A phenylalanine flanked by tyrosines marked this site, on a β-strand whose edge was open to pairing with a binder. The target was a DUF5123 domain-containing protein from a Planctomycetota bacterium, possibly a single domain of it, and the binder was a 63-residue miniprotein.

Target sequence: MLNCTFNGNSAGQVGGAVFCYVDSDPTIINCAFIGNSVSDSGGAIYCYRSSPTLTNCTFSGNTASNGGGVFSGYSSHVTFNNCILWNNTASYGYEIYTYVSSTSCTLNYCCVDNSTGAYAGSGTVDDSNNCIHSDPQFVDAANGDYHLKSSSPCIDAGDNGLVPGDIMTDLDGNPRIVNGTVDIGAYERQ

Starting binder: MRAVYFFPKNFEIRIDSNGREATVYDKRRKEIALIVRADRLTYDPRTRELTTENPTVTFYDRR

In silico complex, binder last:
């Protein structure tokens, strides 16, 4: 899955934008998950024993009861590379929920809210690899503009080695890497 | 657009004649794993992506 925007989707129970079922393990690159909502789990993404890799994605304004951004469960091992997870909403794990102790999420070079309540569940969320925990500074999130302000800490803060070698553009179709180092999130500041 | 569902090769996806119900069959276990109901369903067997509009899911695997 490449260069997709999931805006304001409403699914009934699970996976407002994406549902990953048993060993599917998709690669998801340059996608924006904005304002997606479900009644139960995974406001944007729901993983059921599936280990997607997400690269240069933005998750914001997504809502669920469990995992406002992402629900990872049933021994899923989700990897986030150069992603933004910010301002999602849930009763439990407003950014990430991990169901069952064998479940993990690994965040590499991400901008993620890790305040109390951001992560929940019995699994592991490992954000120890070069993550930023400050406001990504979107231009105008209230009006659906999730580009980065010039003051954003996400600018030039990603890892180029995590970008697949055949990915040349961001979600807008502009150069993926500007000024030598990739930005965190779906949009590269030009 | 709408929610996208990913399934591996060992699952068969059968969409009804109205494009509103997909049965997800586990070929290895010879049983129904789940049913997806939606306003519109489209399956791409190359990508194994099920594209859905306003989906609901019924799980048959109660493990």
């Amino acid at each position: 899955m490449l260069n997709c925007t999931f805006n304001g989707n409403s699914a009934g129970q699970v996976g407002g934008a994406v549902f990953c079922y048993v060993d599917s393990d998709p690669t998801i690159i340059n996608c924006a998950f904005i304002g997606n909502s479900v009644s139960d789990s995974g406001g944007a993404i729901y993983c059921y024993r599936s280990s997607p890799t997400l690269t240069n994605c933005t998750f914001s304004g997504n809502t669920a009861s469990n995992g406002g951004g992402v629900f990872s469960g049933y021994s899923s091992h989700v990897t986030f590379n150069n992603c933004i997870l910010w301002n999602n909403t849930a009763s439990y794990g407003y950014e990430i929920y991990t169901y069952v102790s064998s479940t993990s999420c690994t965040l590499n070079y991400c901008c993620v809210d890790n305040s109390t309540g951001a992560y929940a569940g019995s699994g592991t969320v490992d954000d120890s690899n070069n993550c930023i925990h400050s406001d990504p500074q979107f231009v105008d999130a209230a009006n659906g503009d999730y580009h980065l302000k010039s003051s954003s800490p996400c600018i030039d803060a990603g890892d180029n080695g995590l970008v697949p070698g055949d990915i040349m553009t961001d979600l807008d179709g502009n150069p993926r890497i500007v000024n030598g180092t990739v930005d965190i999130g779906a949009y590269e500041r030009q | 657009m709408r929610a996208v569902y990913f399934f591996p090769k060992n699952f068969e996806i059968r969409i009804d004649s109205n494009g509103r119900e997909a049965t997800v069959y586990d070929k290895r276990r010879k049983e129904i794993a789940l049913i997806v109901r939606a306003d519109r369903l489209t399956y791409d067997p190359r990508t194994r992506e099920l594209t859905t509009e306003n989906p609901t899911v019924t799980f048959y695997d109660r493990r």

At the start, the binder's first strand ran along the target's, with binder V4 and F6 making backbone hydrogen bonds to target A17, F19 and Y21. Each mutant of the binder was compared with the parent sequence, meaning the best design up to that point. All structures and outcomes were computed by a model, and none was measured in an experiment.

## Mutant 1: A3P and A33G

Binder A3, just before the first strand, rested on target A17, while A33 in the fourth strand lay against target Y21. Mutating both was expected to enhance affinity greatly, and this became the parent sequence. P3 reached target N9 and G16 as well as A17, whereas G33 only grazed Y21. Binder M1 also settled onto target C4 and F6 and paired with the backbone of T5. Proline may have stiffened the N-terminus in a useful shape, although neither mutation was tested alone.

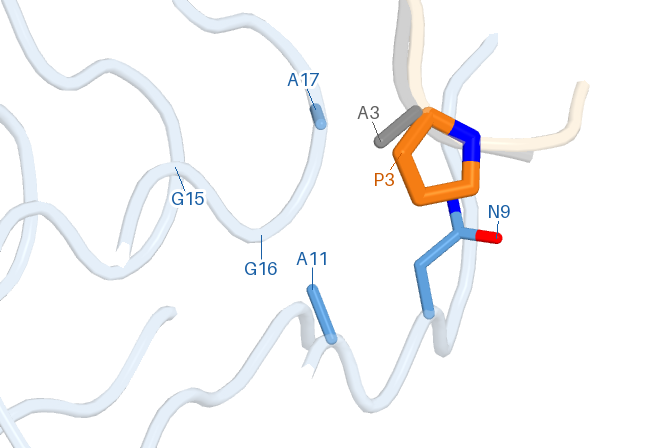
A3P beside target N9, G16 and A17, with the old side chain gray, the new one orange and target residues blue. These views use one predicted model apiece and draw its polar contacts as dashes; the discussion ignores those that don't recur across predictions.

## Mutant 2: F6W

Binder F6 sat among target M1, V18, C20 and P26. With tryptophan there, the design was less likely to bind, by the model. W6 kept the strand's hydrogen bonds but lost contact with C20, suggesting that the larger ring fitted this hydrophobic hollow less well.

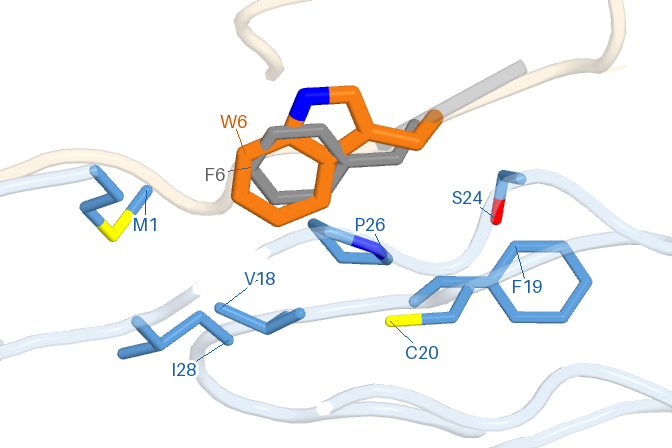
F6W among target M1, V18, C20 and P26.

## Mutant 3: R2H

The binder's R2 only brushed target F6, N9 and A17. Histidine was expected to enhance affinity and was carried forward. H2 itself hardly touched the target, but farther away binder N54 met target A11 and binder R62 met target Y48. The benefit may have been indirect, since the local contacts did not explain it.

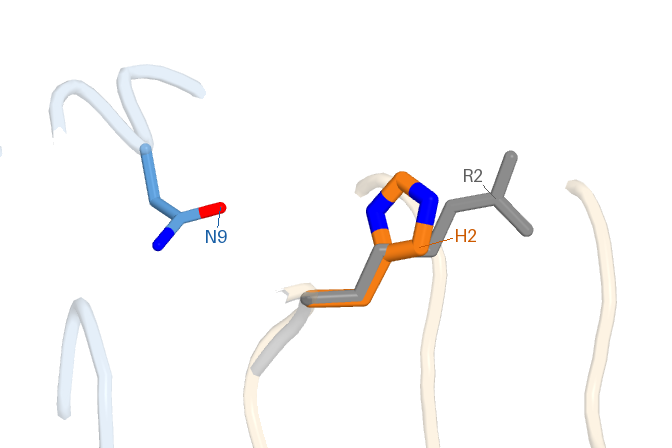
R2H near target N9.

## Mutant 4: R48G and V57Q

Binder R48, in the sixth strand, had no lasting contact with the target; V57, in the seventh, touched target F19 and hydrogen-bonded through its backbone to Q13. The pair of mutations was expected to reduce affinity. Yet Q57 kept those contacts and added a hydrogen bond to the backbone of target V14, while G48 stayed clear. Glycine could have weakened the binder's sheet, but the two effects could not be separated.

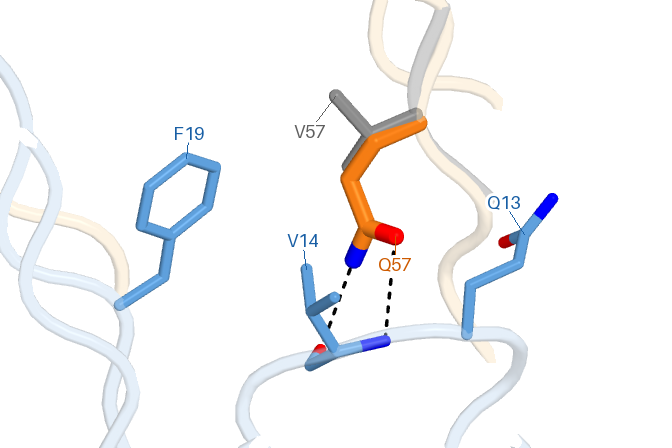
V57Q beside target Q13, V14 and F19.

## Mutant 5: P3V and P55Y

Binder P3 lay against target N9, G16 and A17, and loop residue P55 skimmed A11, G12 and Q13. Replacing both prolines left the design far less likely to bind, by the model. No reliable pose emerged. Added bulk or lost rigidity at either position might have been responsible.

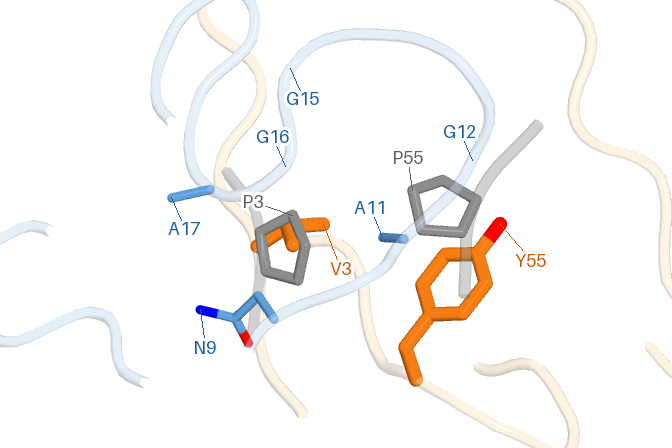
P3V and P55Y near target N9, A11, G12, G16 and A17.

## Mutant 6: M1Q and L34Y

The binder's M1 covered target C4 and F6, and its L34, in the fourth strand, leaned on target F19 and Y21. These mutations were expected to reduce affinity sharply. The model could not place the binder with confidence. Both added polar groups at hydrophobic contacts, so either could have been costly.

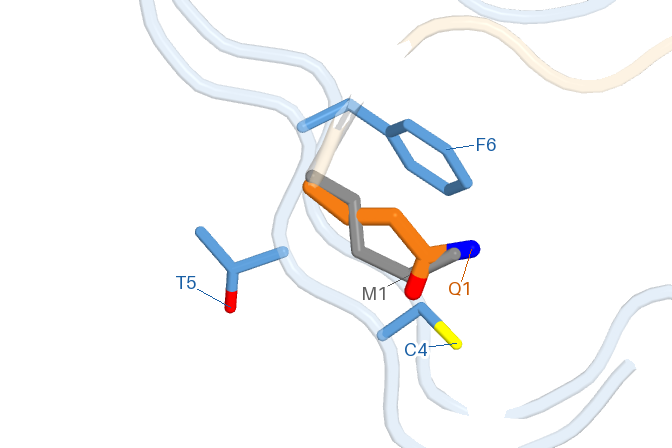
M1Q beside target C4, T5 and F6.

## Mutant 7: Y5S and N54D

Binder Y5 packed against target F19 from the first strand, and N54 touched target A11 from a loop. By the model, this mutant was much less likely to bind. S5 still reached F19, but D54 left the surface, and contacts with target Q13, G16 and C20 dropped away. Serine probably covered F19 poorly, though the new charge may also have contributed.

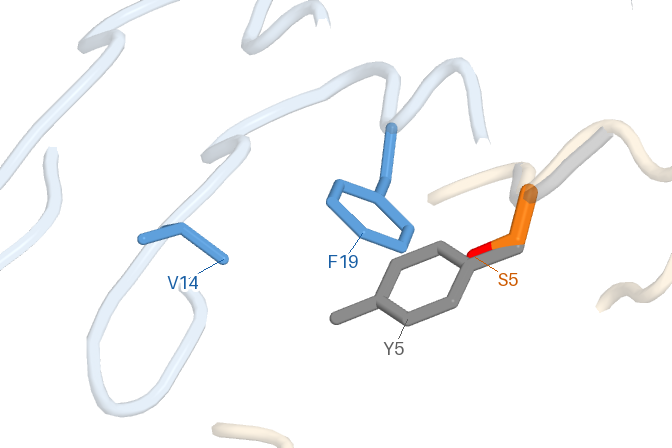
Y5S near target V14 and F19.

## Mutant 8: P3W

Here tryptophan alone replaced binder P3, the residue nestled against target N9, G16 and A17. A large reduction in affinity was expected. The model found no convincing complex, perhaps because the indole had no room so close to the target's backbone.

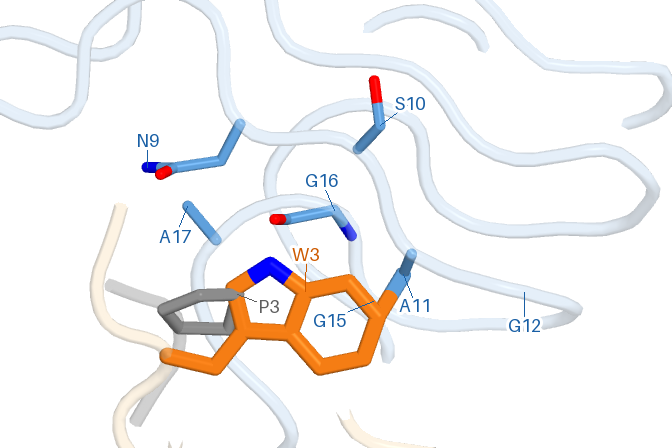
P3W against target N9, G16 and A17.

## Mutant 9: P3Y

Tyrosine was tried in the binder's same contact with target N9, G16 and A17. The model rated binding far less likely. Again the pose was uncertain, consistent with a space too shallow for an aromatic ring.

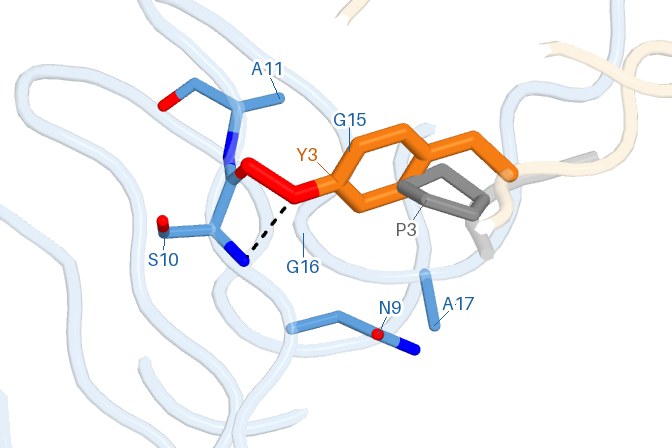
P3Y with target N9, A11, G16 and A17.

## Mutant 10: P3E

Glutamate put a flexible, charged side chain where binder P3 met that target loop. It was expected to reduce affinity severely. No dependable pose remained. Since alanine had docked here at the start, small size plausibly mattered, along with the backbone restraint of proline.

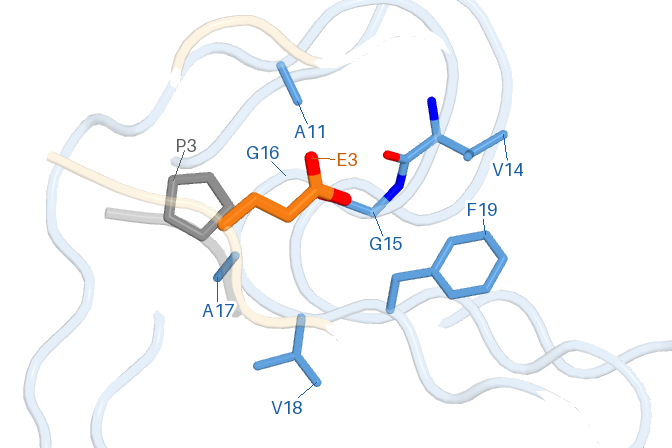
P3E near target G15, G16 and A17.

## Mutant 11: M1T and F59Y

Binder M1 contacted target C4, T5, F6 and N9, while F59, in the seventh strand, nested among target F19, Y46 and Y48. Together the mutations made binding much less likely, by the model. T1 gained a hydrogen bond to the backbone of target T5 but lost C4, and Y59 lost Y46. Binder D61 and R62 also loosened from target Y48. The added hydrogen bond apparently did not make up for poorer packing, whichever mutation mattered more.

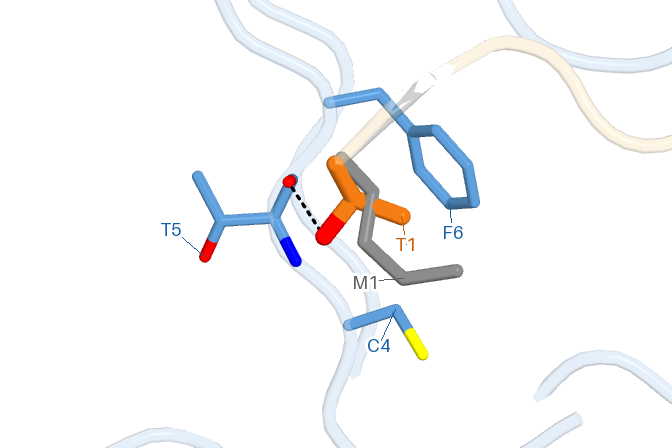
M1T beside target C4, T5 and F6.

## Mutant 12: F11V

From the binder's second strand, F11 touched target Y21. Valine was expected to enhance affinity, and it joined the parent sequence. V11 still reached Y21, while binder V57 slipped off target F19. The contacts offered no clear explanation, though valine's preference for β-strands may have helped.

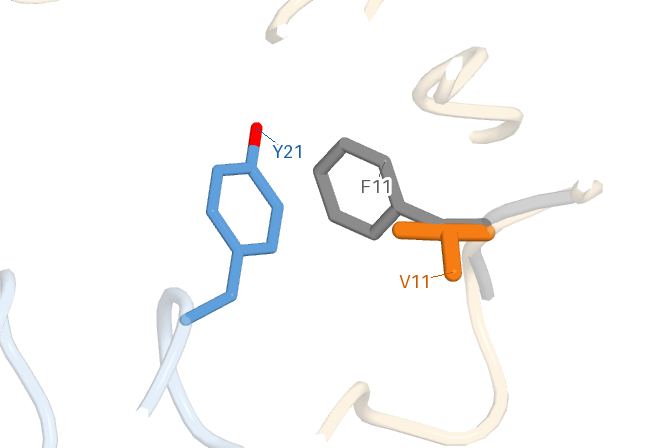
F11V next to target Y21.

## Mutant 13: F6Q and D61W

Binder F6 filled the hollow around target V18 and C20, and D61, in the C-terminal tail, hydrogen-bonded to target Y21 and Y48. This combination was expected to reduce affinity greatly. It gave no trustworthy pose. Glutamine in a hydrophobic hollow was a plausible cause, but the bulky tryptophan could not be excluded.

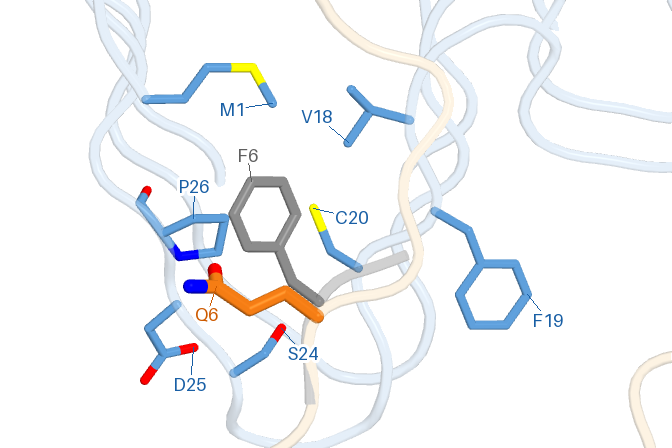
F6Q, laid onto the earlier design's pose, among target M1, V18, C20 and P26.

## Mutant 14: D61L

Leucine replaced binder D61, which both packed against and hydrogen-bonded to target Y21 and Y48. Predicted affinity was essentially unchanged, so the parent sequence stayed. L61 kept the packing without the hydrogen bonds, suggesting that those were dispensable or offset by nonpolar contact.

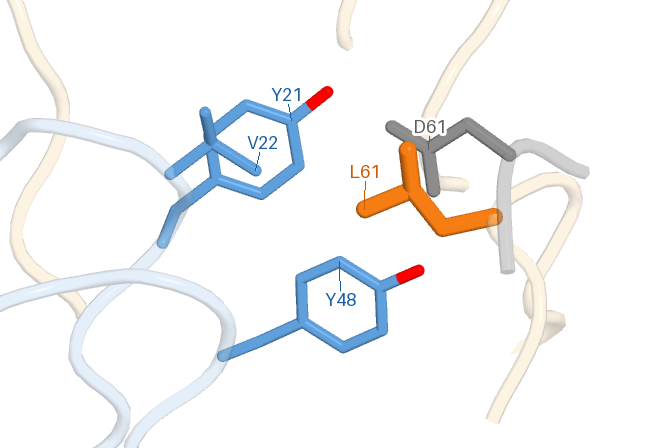
D61L beside target Y21 and Y48.

## Mutant 15: R62L

In the binder's tail, R62 touched and hydrogen-bonded to target Y48 and Y74. With leucine, the design was about as likely to bind, by the model, and the mutation was not kept. L62 held on to Y48 but lost Y74, which therefore seemed to contribute little.

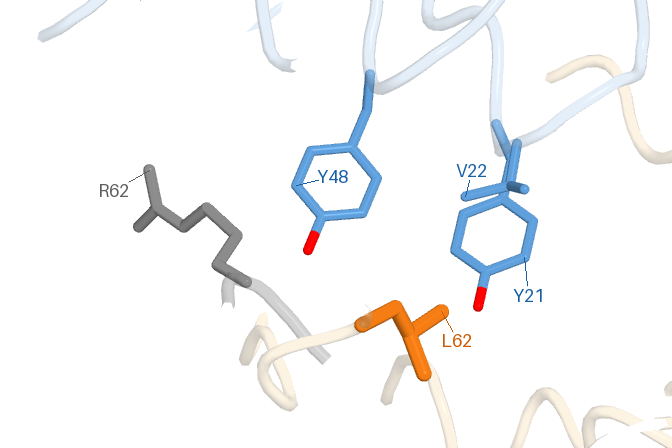
R62L near target Y21 and Y48, with the old binder laid onto the new pose.

## Mutant 16: T56S

Binder T56, in the seventh strand, rested on target Q13. Serine was expected to leave affinity much the same, and threonine was retained. S56 drew back from Q13 while binder P55 gained a backbone hydrogen bond to target G12, perhaps an even trade.

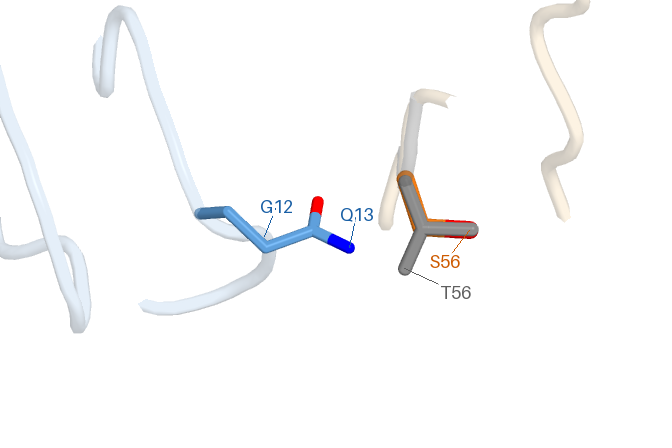
T56S near target G12 and Q13.

## The final design

The best design came from mutant 12 and carried R2H, A3P, F11V and A33G. Its interface was confidently modelled, and it was far more likely to bind than the starting design, by the model.

Final binder: MHPVYFFPKNVEIRIDSNGREATVYDKRRKEIGLIVRADRLTYDPRTRELTTENPTVTFYDRR

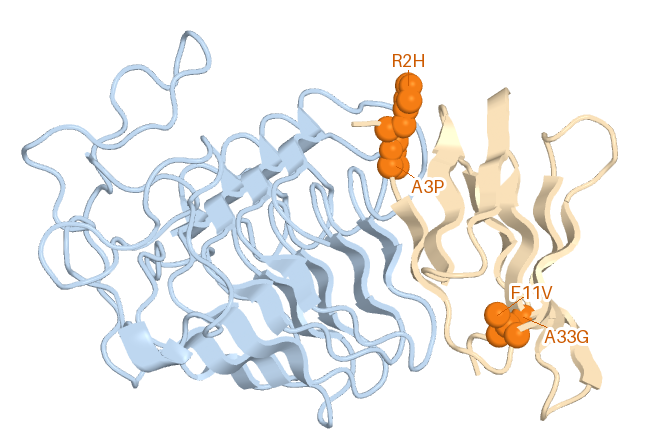
The whole final complex, with the target pale blue, the binder pale orange and the side chains that differ from the start as orange spheres.

The predictions favored a binder that paired with target A17, F19 and Y21 through the backbone of positions 4 and 6. They preferred phenylalanine at binder position 6, in the hollow by target V18 and C20, and a compact proline at position 3, against target G16 and A17. Binder M1 over target C4 and F6, and Y5, L34 and F59 around target F19, supplied hydrophobic packing that looked worth keeping, although they were only mutated in pairs.

Histidine at binder position 2 and valine at 11 were preferred to the larger originals, while 56, 61 and 62 tolerated the substitutions tried. The things to avoid, by the model, were bulk or charge at position 3, a larger ring at 6 and, more tentatively, polar replacements at the hydrophobic contacts.